Side-chain replacements in a minibinder against 5-oxoprolinase subunit A

The starting design was a helical minibinder of 90 residues that could not be placed reliably on its target, 5-oxoprolinase subunit A from Pseudomonadota. All structures and effects on binding described here were computed from models of the interface, and none was measured.

Target sequence: MYDVDLNSDLGESFGPYKIGADEAMLDLITSANVACGFHGGDASVMHQTAASALKRGIDVGAHPGFNDLWGFGRRKITGDSPQAIGDMIAYQIAAMQGMARAAGHRVSHVKLHGALATQAFEDRALSEALTWAMRALDPDLVLVCTPHNETERAARRAGIRVACEVFADRLYGDNGLTLPRSEPGAVIHDPVAAAAQALRMVREQAIRTVGGKVVAMPVHTICVHGDNPQGVAIAQAVRDALLAEGVRLRPISQLDFQ

Starting binder sequence: SEEEARAARQARIDELLPILEKHAKELQKQAAENGGKVDKKLAKKYEKVLDEYAALVEEANADPMVDYEDLGFMKYVVGFHRNILQQLQQ

The predicted pose of the binder on its target:
Amino acid sequence: MYDVDLNSDLGESFGPYKIGADEAMLDLITSANVACGFHGGDASVMHQTAASALKRGIDVGAHPGFNDLWGFGRRKITGDSPQAIGDMIAYQIAAMQGMARAAGHRVSHVKLHGALATQAFEDRALSEALTWAMRALDPDLVLVCTPHNETERAARRAGIRVACEVFADRLYGDNGLTLPRSEPGAVIHDPVAAAAQALRMVREQAIRTVGGKVVAMPVHTICVHGDNPQGVAIAQAVRDALLAEGVRLRPISQLDFQ
Amino acid sequence: SEEEARAARQARIDELLPILEKHAKELQKQAAENGGKVDKKLAKKYEKVLDEYAALVEEANADPMVDYEDLGFMKYVVGFHRNILQQLQQ
């Protein structure tokens, strides 16, 4: 019997503009990573997303990114001290905590967005800025993170629980990381194939690489996407396959990390 | 070939993005300096570039071989700039 979370990045709309299919995804997922107003989203969207998640019994988490609305937080930004980055992250976590509380909900987790995430994966000091921010605001926050990087290691050193994240629609290299999207075949487009991979990763508590290796890892959460109909179809197929095989879908706050 | 057409579309999308940003930033600067008033010719140029970008994104949306994360970003860009344009044109 396995308990697994389905997570998705949501709340990226801002002003009068609506982005993505947030309502469709809220019907499929168990935890929402809510944009905190720096790379996307705004205060009202954060509040409304938290309220909608509460109605559905879905966890909400802070999804902090660089202050880069123009580039959706995907542009590399350098030059800030680790302390300044930690303050930037703490600010966004606190903002989401405030908006969740206003809706009667609570924040259970943090998942970094975009360039901030990828830079932290390779930078111990940035990763320690993240873990400082999480512990300063709420030592019980869970980090959603792919394994085998500086961010996972910093979280574990700081005593922060890590929800290990995998992707149903990506192939993995022998190093345990997803293949670059530019490599032919790196992305699985067929919902049936993605669902089969998701189920296998859960049952085996491992990923299988293109080189034929089995890399053991806990599988706590599977990231799904709702920014187009193909992504929603994959999310639906993953959900259906897991449920049909007796996997229990649980939000981050209800997972057992030991 | 379809692969060549896809690459050409993406190259044009990539080319237009910095132009959108340049126009939007100049228009926002003018609005801040002039009580909301902007150069109407530049605003129309911005809209025309955005219309071309949006049309290319619609083509990409219909293409099942376009990566959905890339498509999600392109749709975000359209929405972000549509919001800016709307606020500038009243």

(1) The first mutant, F80T, exchanged an aromatic ring in binder helix 3 for a small polar side chain. Without a settled pose, F80 had no assignable contacts. Binding was evaluated for the replacement, which was predicted to hurt it. The mutant also lacked a reliable pose, so loss of hydrophobic surface was only a possible cause.

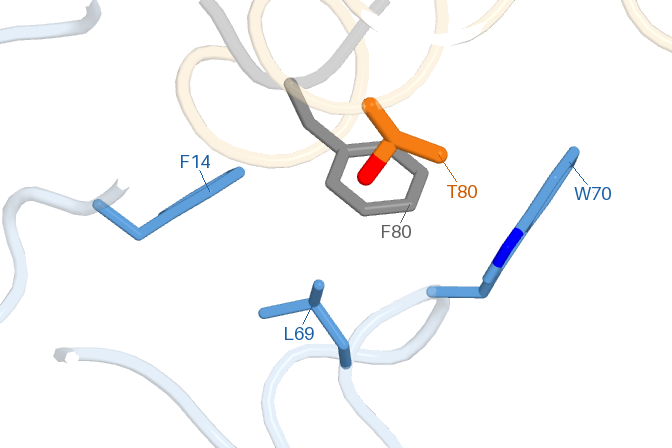
F80T beside target F14, L69 and W70, with the old side chain in gray, the new one in orange and target residues in blue. Each close-up shows one of several predicted models, with close polar atoms joined by dashes; the discussion ignores those that don't recur across predictions.

(2) P64L put leucine in place of a binder loop proline whose partners were unknown. The replacement was predicted to be neutral for binding and was not kept. The placement remained uncertain, suggesting that freeing the backbone from the proline ring was not enough to seat the binder.

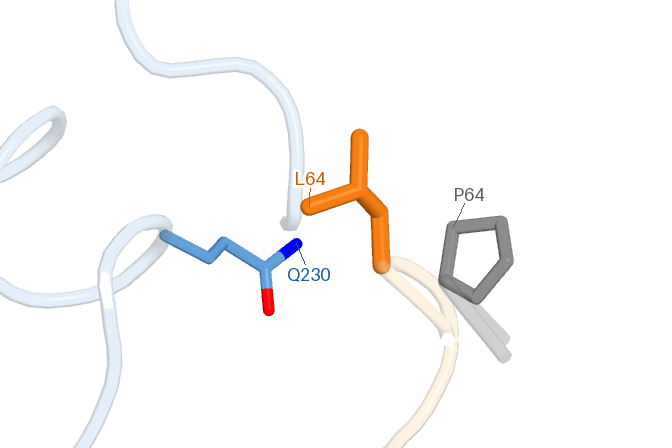
P64L, shown with target Q230.

(3) Q28F replaced a polar amide in binder helix 1, again without defined contacts, with an aromatic ring. Predicted affinity stood below that of the working design. Neither version docked convincingly, so contacts could not explain the decline.

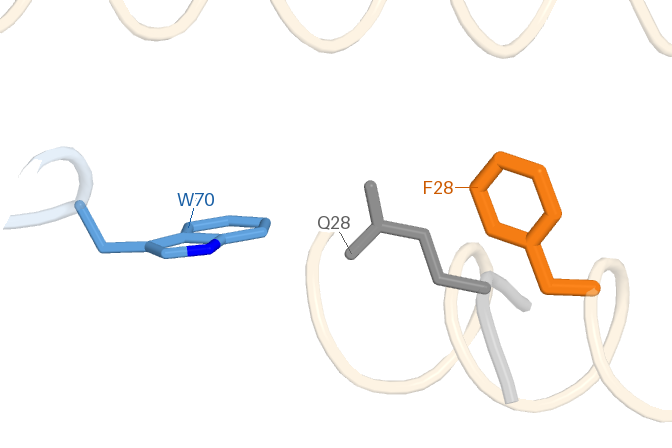
Q28F, shown with target W70.

(4) E21Y exchanged a glutamate in helix 1, with no partner assigned, for tyrosine. This replacement within the binder disfavored modelled binding to the target. No dependable pose emerged, and any role for the lost negative charge was conjecture.

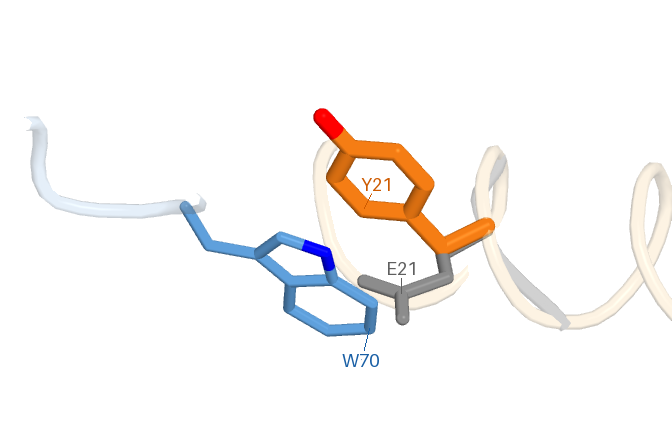
E21Y near target W70, with the old binder laid onto the new pose.

(5) E69D and Y76I together shortened an acidic side chain and replaced a phenol with a branched aliphatic group in binder helix 3. Neither original residue had established contacts. The model suggested that the pair loosened binding relative to the working design. The pose stayed unresolved, and the two effects could not be separated.

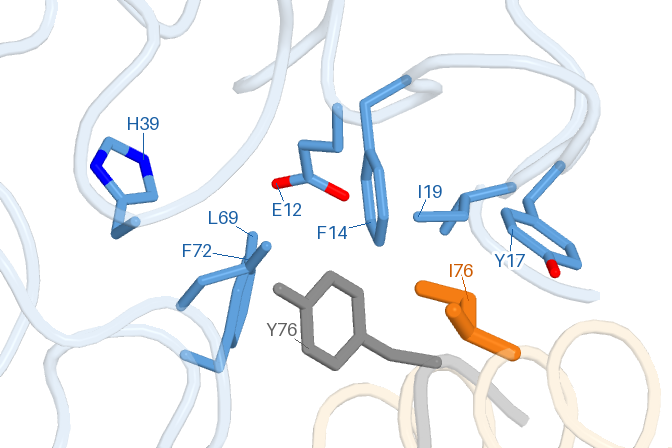
Y76I among target residues including F14, H39, L69 and F72.

(6) A24G removed the methyl group from an alanine in binder helix 1 whose contacts were likewise undefined. As a result, predicted affinity increased greatly, and this mutant became the working design. The binder now took a well-defined pose, with G24 just grazing target W70. Glycine usually costs helix stability, so the gain probably came from making room for the large tryptophan ring to lie against the helix.

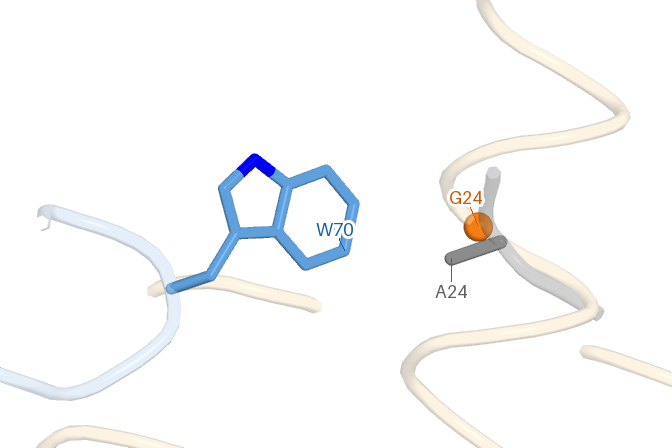
A24G, shown with target W70.

(7) G24L placed a bulky side chain where the binder's glycine had lightly touched target W70. When binding was evaluated, the replacement was predicted to hurt it severely. The defined pose was lost. With both alanine and leucine faring much worse than glycine, this position appeared to need empty space, even beside a hydrophobic partner.

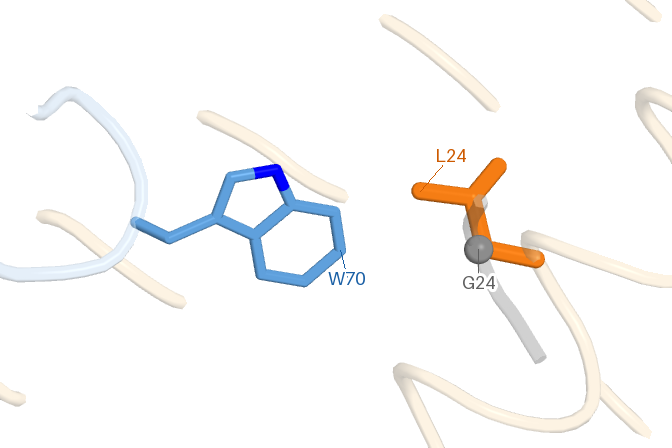
G24L, shown with target W70.

(8) N61E added a negative charge in binder helix 2, where asparagine had brushed target N228 and P229. The replacement was neutral for computed binding and was not carried forward. E61 made only marginal contact with those residues and target D227. Elsewhere, binder M65 gained packing against target H189, and binder K25 no longer lay near the like-charged target R75, but binder Q28 lost its packing against target W70. These shifts may have offset one another.

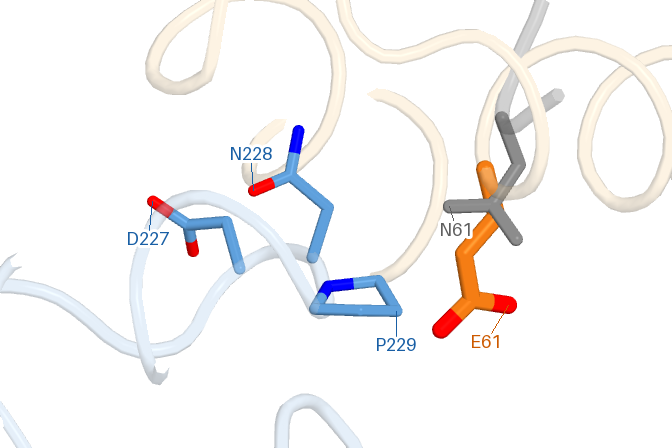
N61E beside target D227, N228 and P229.

(9) D67V replaced a binder loop aspartate that formed a salt bridge with target R181. Expected affinity stood far below that of the working design, and the mutant could not be placed with confidence. Valine cannot pair with arginine's positive charge, so the result suggested that the bridge helped anchor the loop, although a change in loop shape was also possible.

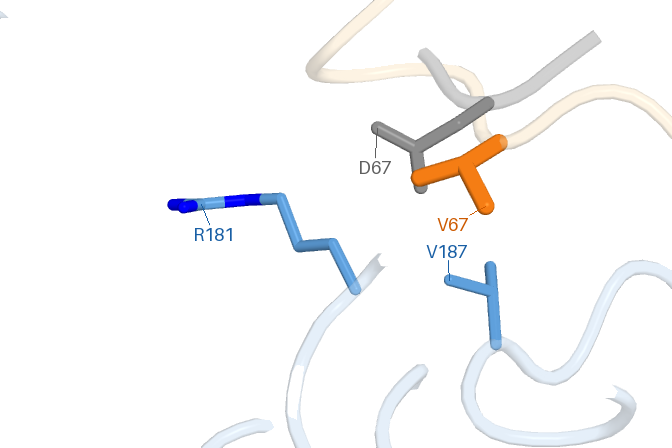
D67V beside target R181 and V187.

(10) L71R introduced a long, charged side chain in helix 3, where leucine had rested against target N228. This replacement in the binder's contact region strongly disfavored predicted binding. No reliable pose remained. Arginine may have been too long, or too costly to remove from water, for the space that leucine filled.

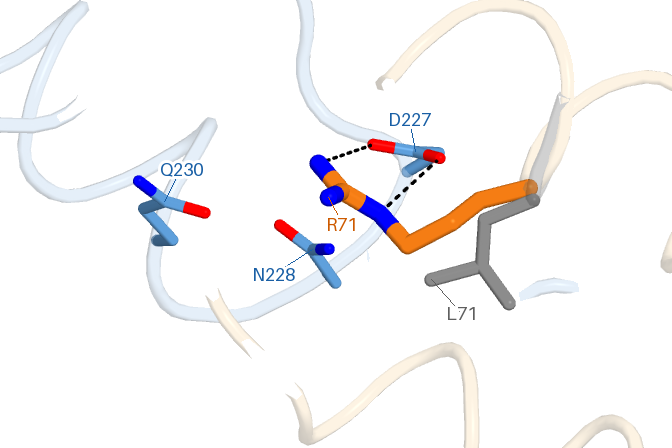
L71R beside target D227, N228 and Q230.

(11) E21F replaced the binder glutamate that, in the working design, lay against target W70 and formed a salt bridge with target R75. The modelled complex suggested much looser binding, and the pose became uncertain. Phenylalanine, like tyrosine earlier, offered a ring but no charge. Both results were consistent with a need for the ion pair, or with too little room for a ring beside the tryptophan.

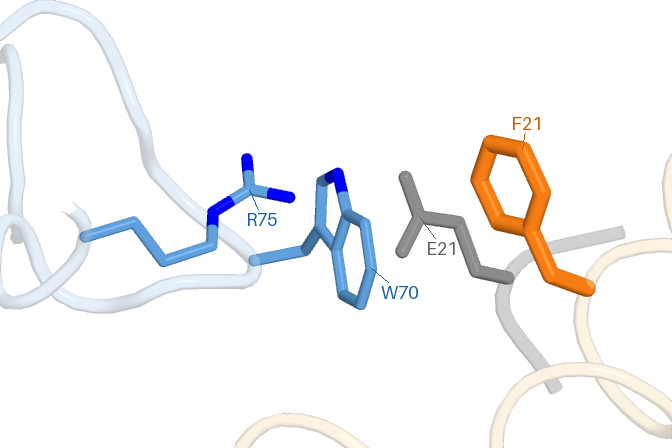
E21F beside target W70 and R75.

(12) F80I substituted isoleucine for the binder phenylalanine nestled among target F14, L69 and W70. As a result, computed affinity decreased sharply. The binder lost its defined placement even though the position stayed hydrophobic. Isoleucine and the earlier threonine both branch close to the backbone, and probably neither could span this patch as the flat ring did.

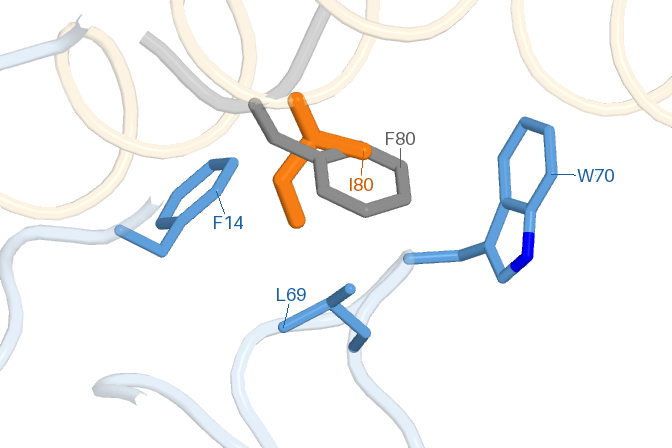
F80I among target F14, L69 and W70.

(13) F73Q and N83D were made together in binder helix 3. F73 had packed against target G71, F72 and R74, and N83 against target F14 and Y17. Binding was evaluated for the pair, which was predicted to hurt it greatly and left no trustworthy pose. Loss of the ring's packing, a new charge beside aromatic residues, or both could have been responsible.

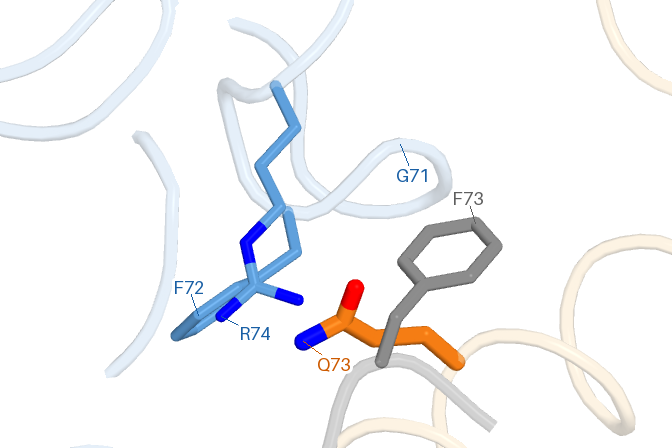
F73Q beside target G71, F72 and R74.

(14) P64S and N83H changed the binder loop proline, whose backbone hydrogen-bonded to target H189, and the helix 3 asparagine lying against target F14 and Y17. The pair was favorable for predicted binding, and both replacements entered the working design. S64 only skimmed target H189 and Q230, while H83 packed against target F14 alone, so the contacts did not readily explain the gain. Histidine's ring may have suited the phenylalanine, or serine may have relaxed the loop, but neither replacement was tested alone.

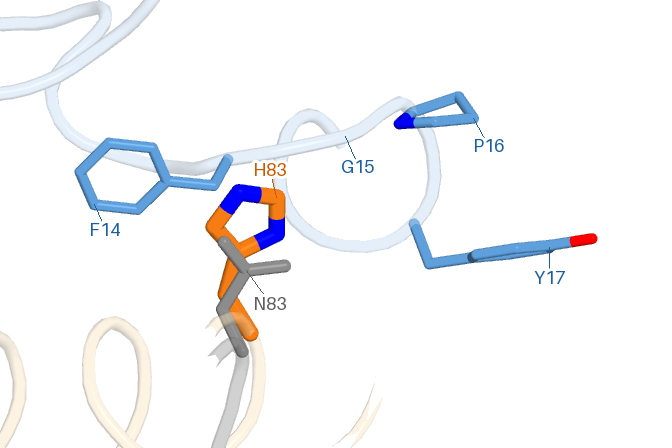
N83H beside target F14, G15, P16 and Y17.

(15) G72K added a long, positive side chain in binder helix 3, where glycine had scarcely reached target D227. Predicted affinity stood above that of the working design, and the replacement was kept. K72 formed salt bridges with target D9 and E12 and packed against target F72 and D227, so the likely benefit was the filling of an acidic pocket with a complementary charge. Binder E69 also switched its salt bridge from target R181 to target R74. Binder Y68 lost a hydrogen bond to target D169, and binder K25 was no longer close to the positive charge of target R75.

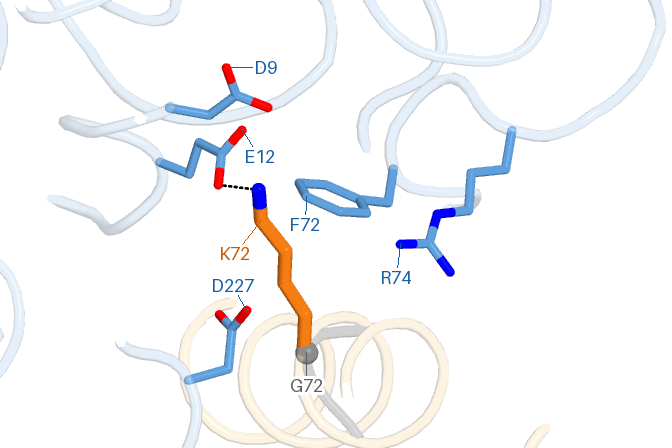
G72K among target D9, E12, F72, R74 and D227.

(16) E21I and F80I placed isoleucine at two binder positions that contacted target W70. E21 had also paired with target R75, and F80 had covered target F14 and L69. Together, these replacements in the binding region strongly disfavored modelled binding, and the pose was no longer defined. F80I had already caused a large loss alone, so the share due to removing the salt bridge could not be judged.

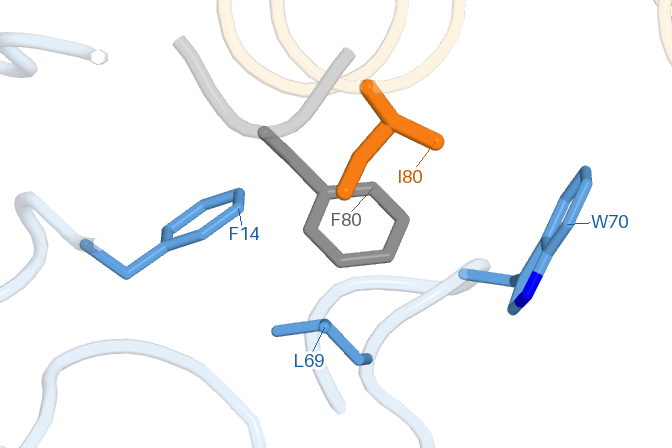
F80I of the double mutant, shown with target F14, L69 and W70.

(17) N61E was combined with F80L. Binder N61 had made glancing contact with target D227, N228 and P229, and binder F80 had sat against target F14, L69 and W70. The modelled complex suggested that the pair loosened binding relative to the working design. L80 retained the same partners, while E61 only brushed target D227. Because N61E alone had been neutral in an earlier background, leucine was the likelier cause. It appeared to fit the patch better than isoleucine but less fully than phenylalanine.

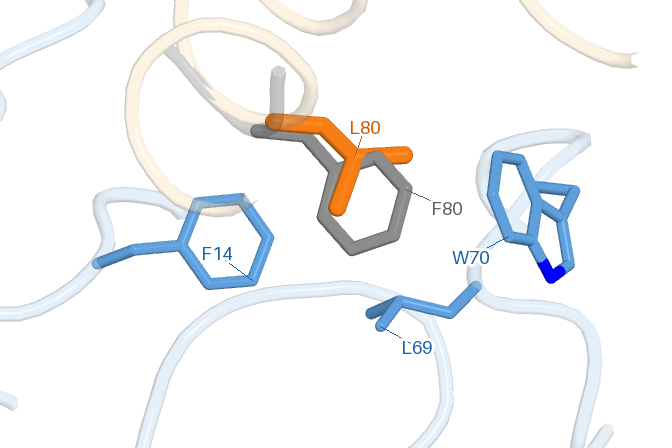
F80L among target F14, L69 and W70.

The best design overall was mutant 15, which carried A24G, P64S, G72K and N83H. It had a confidently modelled interface and was predicted to bind far better than the starting design.

Final binder sequence: SEEEARAARQARIDELLPILEKHGKELQKQAAENGGKVDKKLAKKYEKVLDEYAALVEEANADSMVDYEDLKFMKYVVGFHRHILQQLQQ

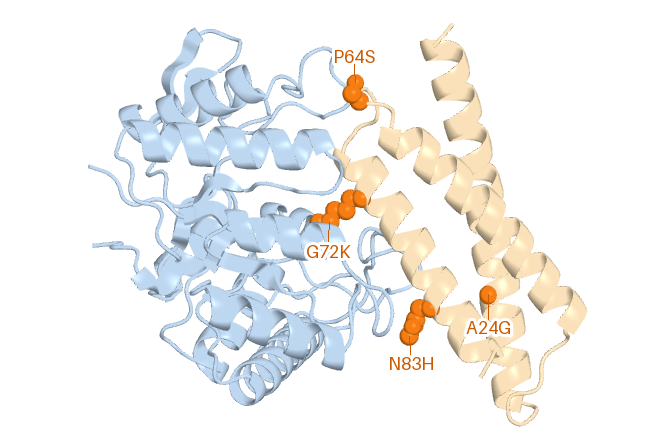
The final complex, with the target in pale blue, the binder in pale orange and side chains that differ from the start as orange spheres.

The predictions favored a binder that covered the target's hydrophobic loop residues with aromatic side chains from helix 3. Phenylalanine at binder position 80, against target F14, L69 and W70, had the clearest support. Binder F73 lay against target G71, F72 and R74, while binder Y76 packed against target F14, G40, L69 and F72 and hydrogen-bonded to the backbone of target H39 and L69. Those two rings were replaced only in double mutants, so their individual importance was less certain. Target W70, surrounded by binder E21, K25, F80, H81 and I84, was best accommodated by glycine at binder position 24.

Around this core, the predictions favored complementary charges: lysine at binder position 72 for target D9 and E12, and acidic residues at binder positions 21, 67 and 69 for target R75, R181 and R74, respectively. Leucine was preferred to arginine at binder position 71, and binder S64 and H83 were supported only as a pair. The changes to avoid in the binder, according to the models, were adding bulk at position 24, trading the charges at 21 or 67 for hydrophobic groups, and replacing the ring at 80 with a smaller side chain.